Designing a minibinder for an archaeal gamma-glutamylcyclotransferase

A tryptophan on a strand of the gamma-glutamylcyclotransferase from a Thermoprotei archaeon is the landmark of this binding site. In the starting model, side chains from several parts of a helical, 72-residue minibinder gather around its broad ring. All the structures here are predictions, and each mutation's effect is judged from a computed score for the interface, with nothing measured.

Target: MDGIVKWYFAYGRNVNIATLCKRINGYPLIVSRALLPGYELRFNKYPGPKPGTGYSNIVPRAESFVEGVLYLLRDEDFSRLGRFEGVPSHYVEERVTVWDVDRRAWVEATTYVAVNTDDALKPPREYLEEIIKAAKTMGLSEKWIEILEGFRSQAV

Starting binder: MTEEEKLMKKVKAKLFKRMKSFYPDFTKSEFQEMVNSEMGKKFFRSPKMRAFAKAFGLNDDDDDDDDDDDLD

In silico complex, binder last:
């Protein structure tokens, strides 16, 4: 490829690298654990997979963090990913600054944030468990796993 | 330094401690690099950060105040 690459920060189902690879029909150039300060994970993206539930999203919150995975992707990978994410009607791109844990550097990355939200929505149970399993498999921090598991009390 | 600047300094210090709670080998120098970035400057100047500064700094029950300002 002739060299246009961008960092993607995943915090939901795409934390699972197998899921990401299927969605981009390829594989990322670099994979790293990452910490995004100043955002909070919610399950408030409308609509979700079933009534009363929401897909994952992040909202600004100064005291909070979101942990996930950084992927270095080619520009055409973003085109495929954006179509799968339902850009622009369901999610839109947002630029964020994240800490690349494994490479020990700050990077500017693209992430996806929800267009329509409803804070009354609940985490879908199977969806939440997929994210927890992916986070464990990718070796995300124990603190993040505890935060994710905390959503179980709300899940339906 | 303005009151807002003092509050933001406290918020930044708390954020740094929180990053260390995820990854203990994270350093102050690494945090400051982000804080000084254009994205970090925009984030820390946002109205939502002011609300959090109030939650961390002004939500003390002290009218007895003040032992908390210099305790630890």
């Amino acid at each position: 490829m002739d060299g246009i690459v961008k960092w993607y920060f995943a915090y939901g189902r795409n934390v699972n690298i197998a899921t990401l690879c299927k969605r981009i029909n390829g594989y990322p150039l670099i994979v790293s654990r990452a910490l995004l300060p100043g955002y909070e994970l919610r399950f408030n993206k409308y609509p979700g997979p079933k009534p009363g539930t929401g897909y994952s999203n992040i909202v600004p919150r100064a005291e909070s963090f979101v942990e996930g995975v950084l992927y270095l992707l080619r520009d055409e990978d973003f085109s495929r990913l954006g179509r799968f994410e339902g850009v622009p009607s369901h999610y839109v791109e947002e630029r964020v600054t994240v800490w690349d844990v494994d490479r020990r550097a700050w990077v500017e990355a693209t992430t996806y944030v929800a267009v329509n939200t409803d804070d009354a929505l609940k985490p879908p149970r199977e969806y939440l468990e997929e994210i927890i399993k992916a986070a464990k498999t990718m070796g995300l921090s124990e603190k993040w796993i505890e935060i994710l598991e905390g959503f179980r009390s709300q899940a339906v | 330094m303005t009151e807002e600047e003092k509050l933001m300094k406290k918020v930044k210090a708390k954020l740094f401690k929180r990053m260390k709670s995820f990854y203990p080998d994270f350093t102050k120098s690494e945090f400051q690099e982000m804080v000084n970035s254009e994205m970090g400057k925009k984030f820390f100047r946002s109205p939502k950060m002011r609300a959090f500064a109030k939650a961390f700094g002004l939500n003390d029950d002290d009218d007895d105040d003040d032992d908390d300002d210099d305790l630890d």

That tryptophan is the target's Trp106, and it forms a nonpolar surface with Trp99, Leu35 and Phe65. Around them lie the target's charged Glu63, Glu67, Arg104 and Lys143. The binder meets this site with four helices and the loop after helix 1. A script picks the mutations, and each mutant is made from the best design so far, the current lead, and compared with it.

Mutant 1. M19V with F56A scores about level with the current lead, the starting design. In binder helix 1, Met19 reaches the target's Leu35, Phe65, Trp99 and Trp106, while the shorter valine keeps only the first two. In helix 4, Ala56 still touches the target's Glu63 and adds a backbone hydrogen bond to it. The binder's Met34 and Phe43 gain contacts with the tryptophans, which may make up for valine's short reach. Neither mutation is kept.

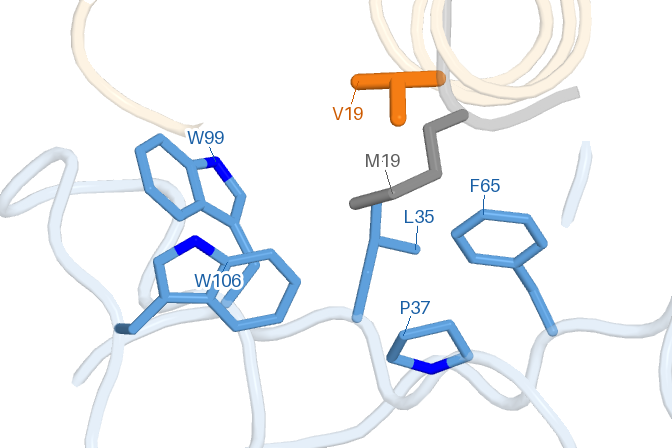
M19V beside Leu35, Phe65, Trp99 and Trp106, with the old side chain in gray, the new one in orange and target residues in blue. In every panel, a dashed line is a polar contact in that particular model; the description keeps to bonds found in a majority of the models.

Mutant 2. R18V with F43S is far inferior by the score. Arg18, in helix 1, lies against the target's Phe65 and hydrogen bonds to the backbone of Glu63, a double role that valine cannot fill. Phe43, in helix 3, has no consistent target contact in the lead, though it could support the binder's fold. The mutant cannot be placed reliably on the target, and either change could be responsible.

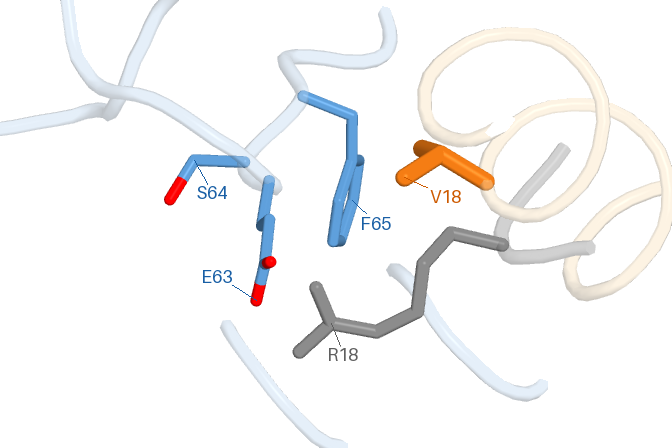
R18V with the target's Glu63, Ser64 and Phe65.

Mutant 3. Y23N gives an inferior score. From the loop after helix 1, Tyr23 hydrogen bonds to the target's Glu67 and rests against Val101 and Ser141. Asparagine touches only Leu35, and several helix 1 contacts disappear too. It is polar, but probably too short to stand in for tyrosine.

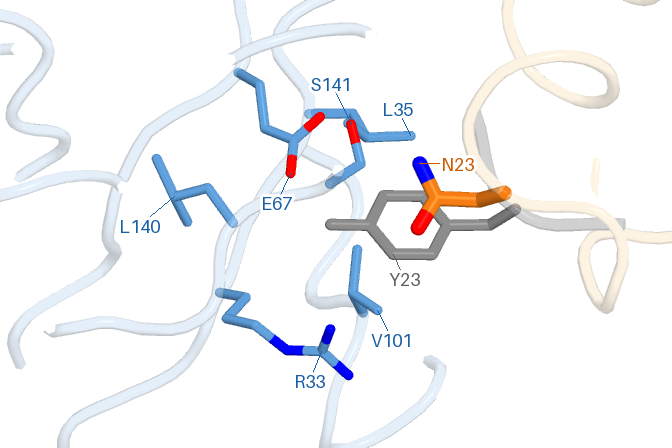
Y23N near the target's Leu35, Glu67, Val101 and Ser141.

Mutant 4. The pair Y23A and M34V also ranks below the current lead. Alanine removes the ring and hydroxyl that meet the target's Glu67, and valine shortens a helix 2 side chain that lies on Trp106. The prediction settles on no dependable binding arrangement, so the new contacts are unknown and the two effects cannot be separated.

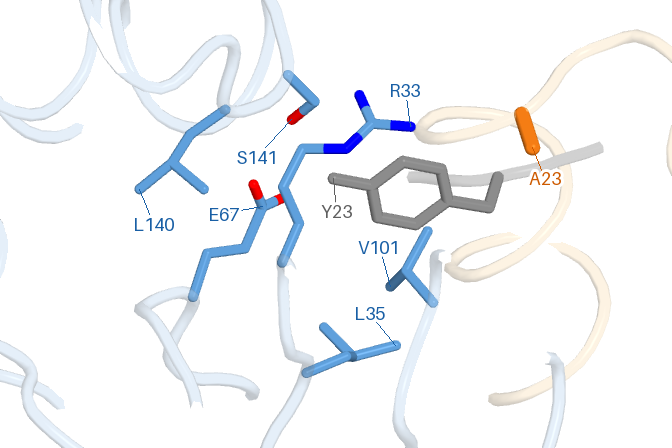
Y23A with the target's Leu35, Glu67, Val101 and Ser141.

Mutant 5. With F26M, the score is essentially unchanged. Phe26, in the same binder loop as Tyr23, touches the target's Trp99 and Trp106. Methionine holds on to Trp99 alone, while the binder's Phe43 picks up Pro37. A flexible nonpolar chain seems an adequate substitute for the ring, but the lead keeps phenylalanine.

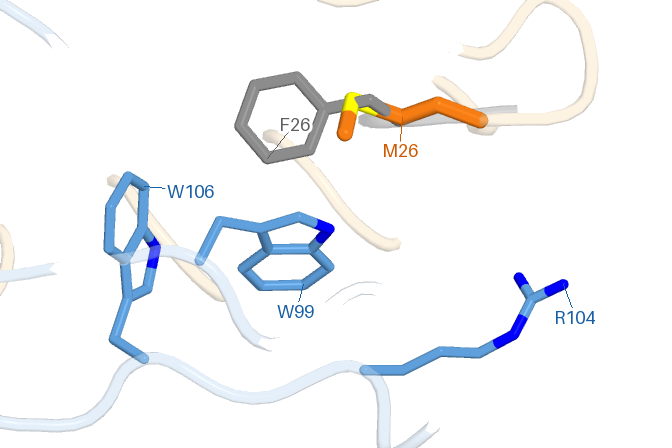
F26M beside the target's Trp99, Arg104 and Trp106.

Mutant 6. E30M makes little difference to the score. Glu30, in helix 2, forms a salt bridge with the target's Arg104, touches Trp99 and makes a backbone hydrogen bond to Trp106. Methionine merely leans on Arg104. However, the binder's Met34 takes over both tryptophan interactions, and its Lys14 pairs with the target's Glu63. The Arg104 bridge looks dispensable when other contacts compensate. Glu30 stays.

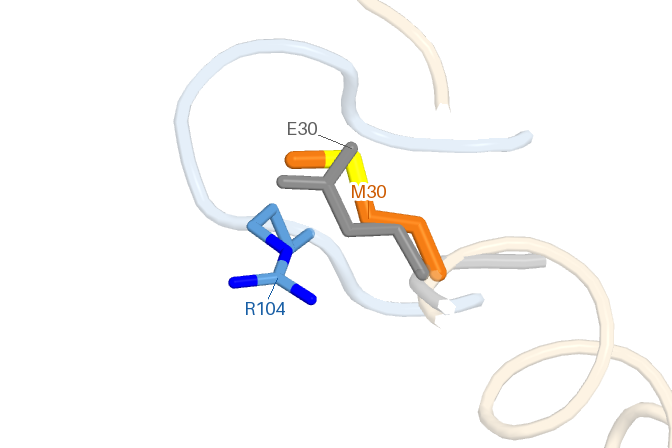
E30M next to the target's Arg104, with the old binder laid onto the new pose.

Mutant 7. Y23F is inferior to the current lead by the score. Removing the hydroxyl removes the hydrogen bond to the target's Glu67, leaving the ring against Leu35 and Val101. In helix 1, Leu15 and Met19 both lose the target's Phe65. In this design, a polar link to Glu67 may help hold the neighboring helix in place.

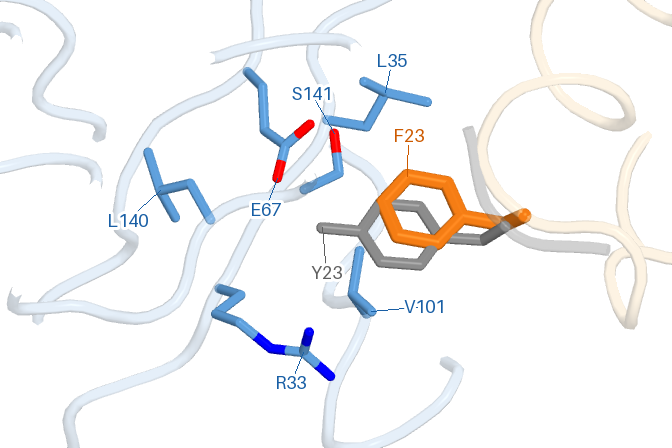
Y23F among the target's Leu35, Glu67, Val101 and Ser141.

Mutant 8. F52Y leaves the score about where it was. Either ring sits against the target's Ala62 from binder helix 4, and the added hydroxyl finds no hydrogen bond partner on the target. The starting design remains the lead.

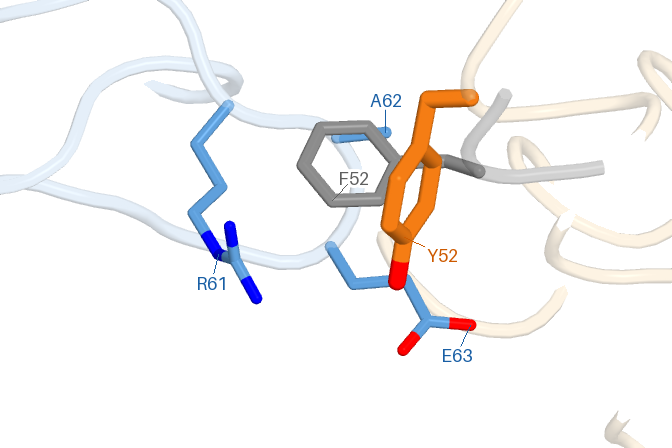
F52Y alongside the target's Arg61, Ala62 and Glu63.

Mutant 9. F22H is superior by the score and becomes the current lead. Phe22, in helix 1, touches the target's Leu35, Phe65, Lys143, Trp144 and Ile147. Histidine gives up Leu35 and Ile147 but adds hydrogen bonds to Glu67 and Ser141. The likely advantage is that its flat ring still fits among the aromatic residues while its nitrogens satisfy polar neighbors that phenylalanine cannot. Further along the helix, Val11 and Lys14 now reach the target's Glu63, although Met19 leaves both tryptophans.

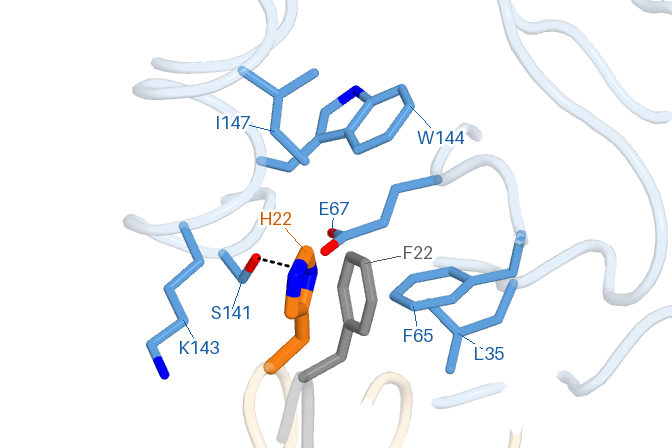
F22H with the target's Phe65, Glu67, Ser141, Lys143 and Trp144.

Mutant 10. M39E earns a superior score and is carried forward. In the current lead, Met39 of helix 3 touches the target's Glu108. Glutamate keeps that contact and brings a second negative charge close by, which would ordinarily be unfavorable. The contacts do not explain this gain.

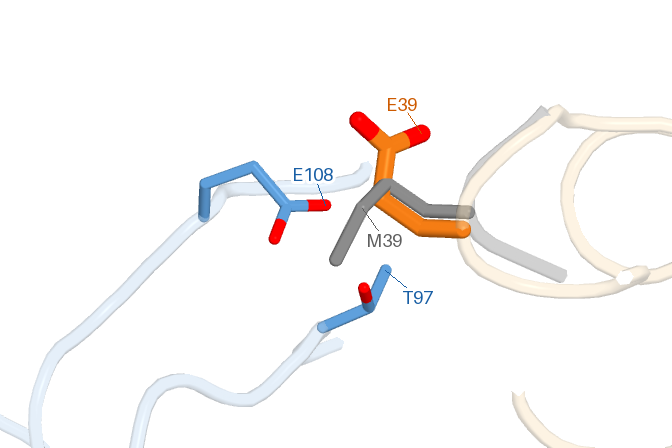
M39E near the target's Thr97 and Glu108.

Mutant 11. By the score, F26K is far inferior. The loop loses Phe26's contacts with the target's Trp99 and Trp106, and the lysine sits near the positive Arg104. The binder shifts, and its Arg18 loses the hydrogen bond to Glu63. Since methionine was tolerated here earlier, the trouble is probably the positive charge more than the missing ring.

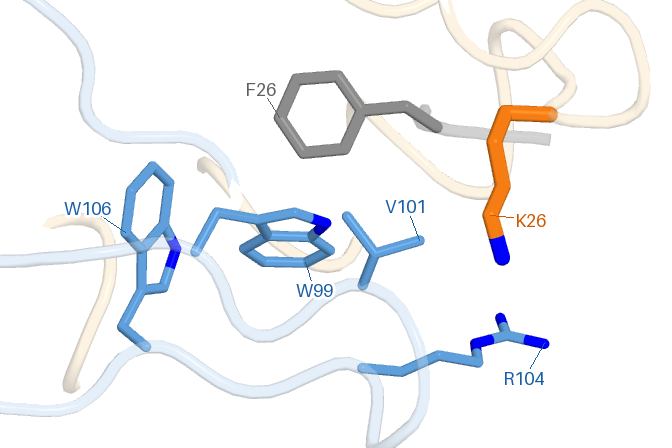
F26K with the target's Trp99, Val101, Arg104 and Trp106.

Mutant 12. E30R likewise falls far below the current lead. The salt bridge to the target's Arg104 gives way to two arginines side by side, and the binder's Asp25 loses its backbone hydrogen bond to that residue. Neutral methionine at position 30 cost little, which suggests that repulsion does more harm than losing the bridge.

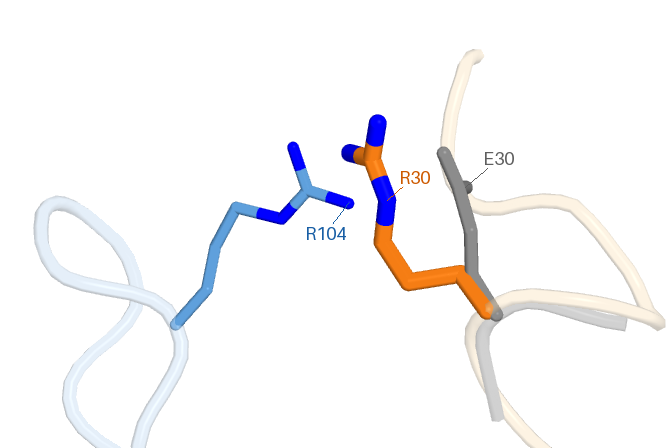
E30R facing the target's Arg104, with the old binder laid onto the new pose.

Mutant 13. K48T proves far inferior by the score. Lys48, in helix 4, rests on the target's Pro60, which threonine only grazes. That small change hardly accounts for so large a drop. Lysine's reach or charge may matter, or the branched threonine may suit the helix poorly.

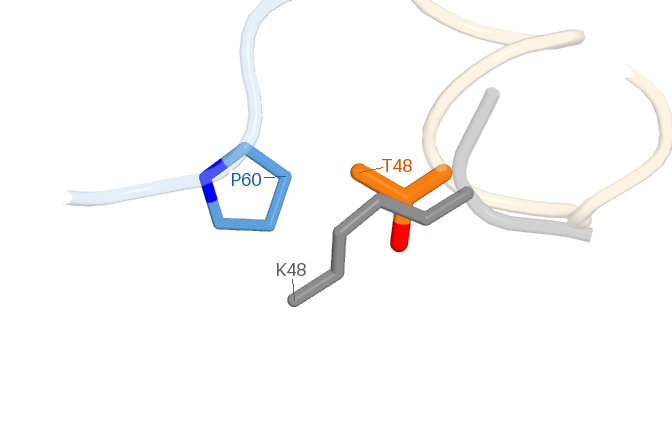
K48T beside the target's Pro60.

Mutant 14. V11W with H22Q scores far below the current lead. Both sit in helix 1. Tryptophan adds considerable bulk where Val11 meets the target's Ala62 and Glu63. Glutamine can form hydrogen bonds, but lacks the ring that His22 sets against Phe65 and Trp144. The binder's placement becomes uncertain, and neither mutation can be singled out.

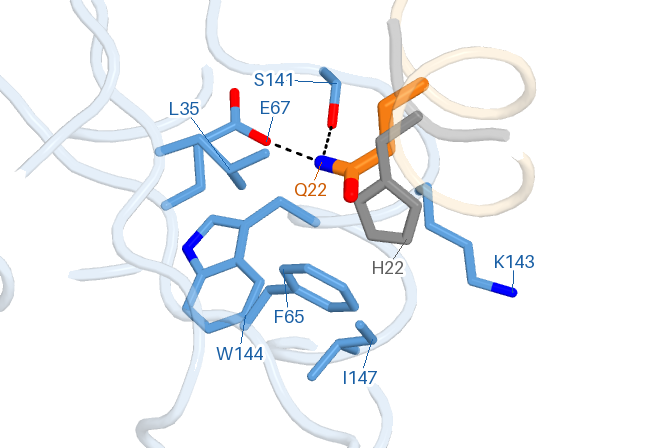
H22Q with the target's Phe65, Glu67, Ser141, Lys143 and Trp144.

Mutant 15. D25G comes out superior by the score and joins the lead. In the current lead, Asp25 hydrogen bonds to the target's Arg104 through its backbone, and glycine does the same. With the contacts unchanged, one possible explanation is that glycine lets this binder loop turn with less strain.

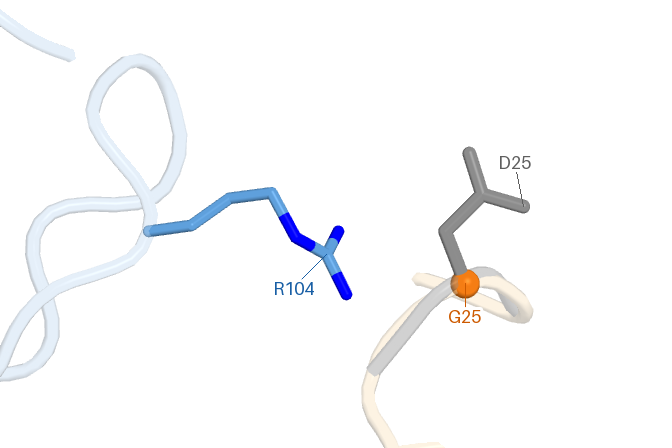
D25G next to the target's Arg104.

Mutant 16. For F26V with M34L, the score is far inferior. Valine only brushes the target's Trp99 and Arg104, where Phe26 covered both tryptophans. Leucine keeps Met34's contact with Trp106 but loses Pro37, and the binder's Met19 comes away from Leu35 and Pro37. Shorter, branched side chains may cover this surface poorly, though the share due to each is unknown.

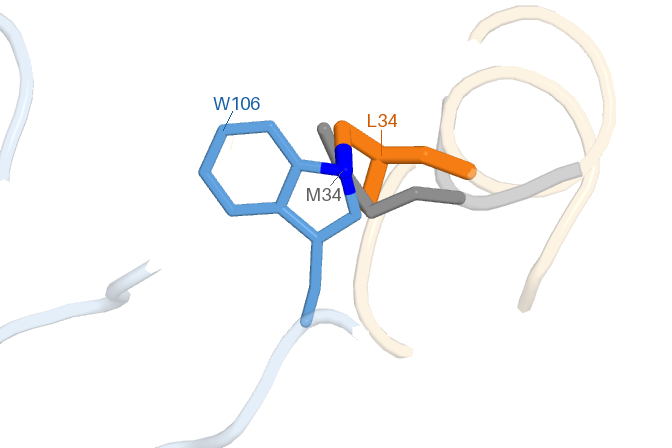
M34L against the target's Trp106, with the old binder laid onto the new pose.

Mutant 17. Y23F with F52A is superior by the score and takes over as the lead. Phe23 gives up hydrogen bonds to the target's Glu67 and the Ser141 backbone, yet still touches both residues, along with Leu35 and Val101. In helix 4, Phe52 lay on Pro60 and Arg61, whereas alanine meets Ala62. The binder shifts, and its Met34 and Ser37 gain hydrogen bonds to Trp106. Y23F alone was inferior in the starting design. It may be acceptable now because His22 also bonds to Glu67 and Ser141, or because Ala52 permits the new position, but neither mutation can take the credit alone.

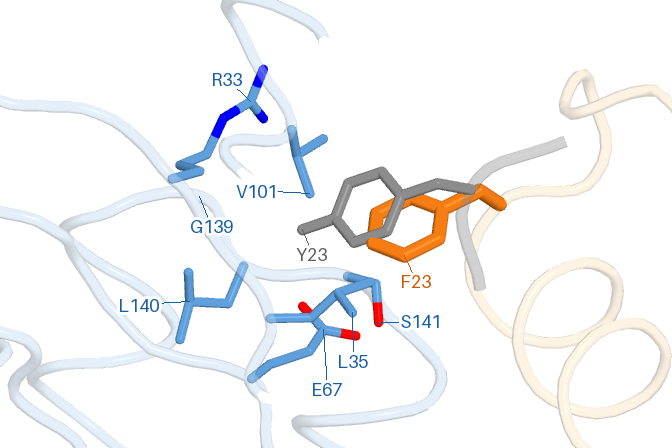
Y23F among the target's Leu35, Glu67, Val101 and Ser141.

Mutant 17 is the best design overall, carrying F22H, Y23F, D25G, M39E and F52A. It is far superior to the starting design by the score, and its interface is predicted with confidence.

Final binder: MTEEEKLMKKVKAKLFKRMKSHFPGFTKSEFQEMVNSEEGKKFFRSPKMRAAAKAFGLNDDDDDDDDDDDLD

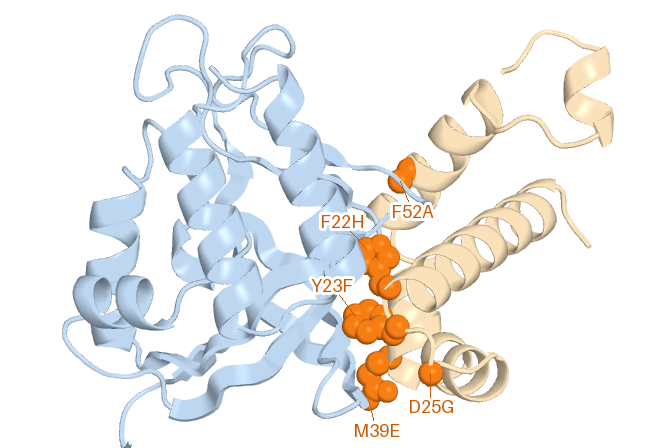
The final complex, with the target in pale blue, the binder in pale orange and the side chains that differ from the start as orange spheres.

For this target, the predictions favor a binder whose helix 1 covers Leu35, Pro37 and Phe65 with nonpolar side chains at positions 15 and 19, while Arg18 reaches the Glu63 backbone. Position 22 does best with histidine, a ring that also hydrogen bonds to the target's Glu67 and Ser141. Position 23 favors an aromatic ring, with tyrosine preferred when position 22 offers no polar partner for Glu67.

In the final model, the binder's Met34, Ser37 and Phe43 surround the target's Trp106, and Lys48 forms a salt bridge with Glu94 and a hydrogen bond to the Arg95 backbone. The predictions also favor glycine at 25 and glutamate at 39, for reasons the contacts leave open, and accept alanine at 52 alongside Phe23. Position 26 fares best with a large nonpolar side chain, although it is not among the final model's contacts. They argue against positive charge at 26 or 30, near the target's Arg104, against threonine at 48, and against small side chains at 23.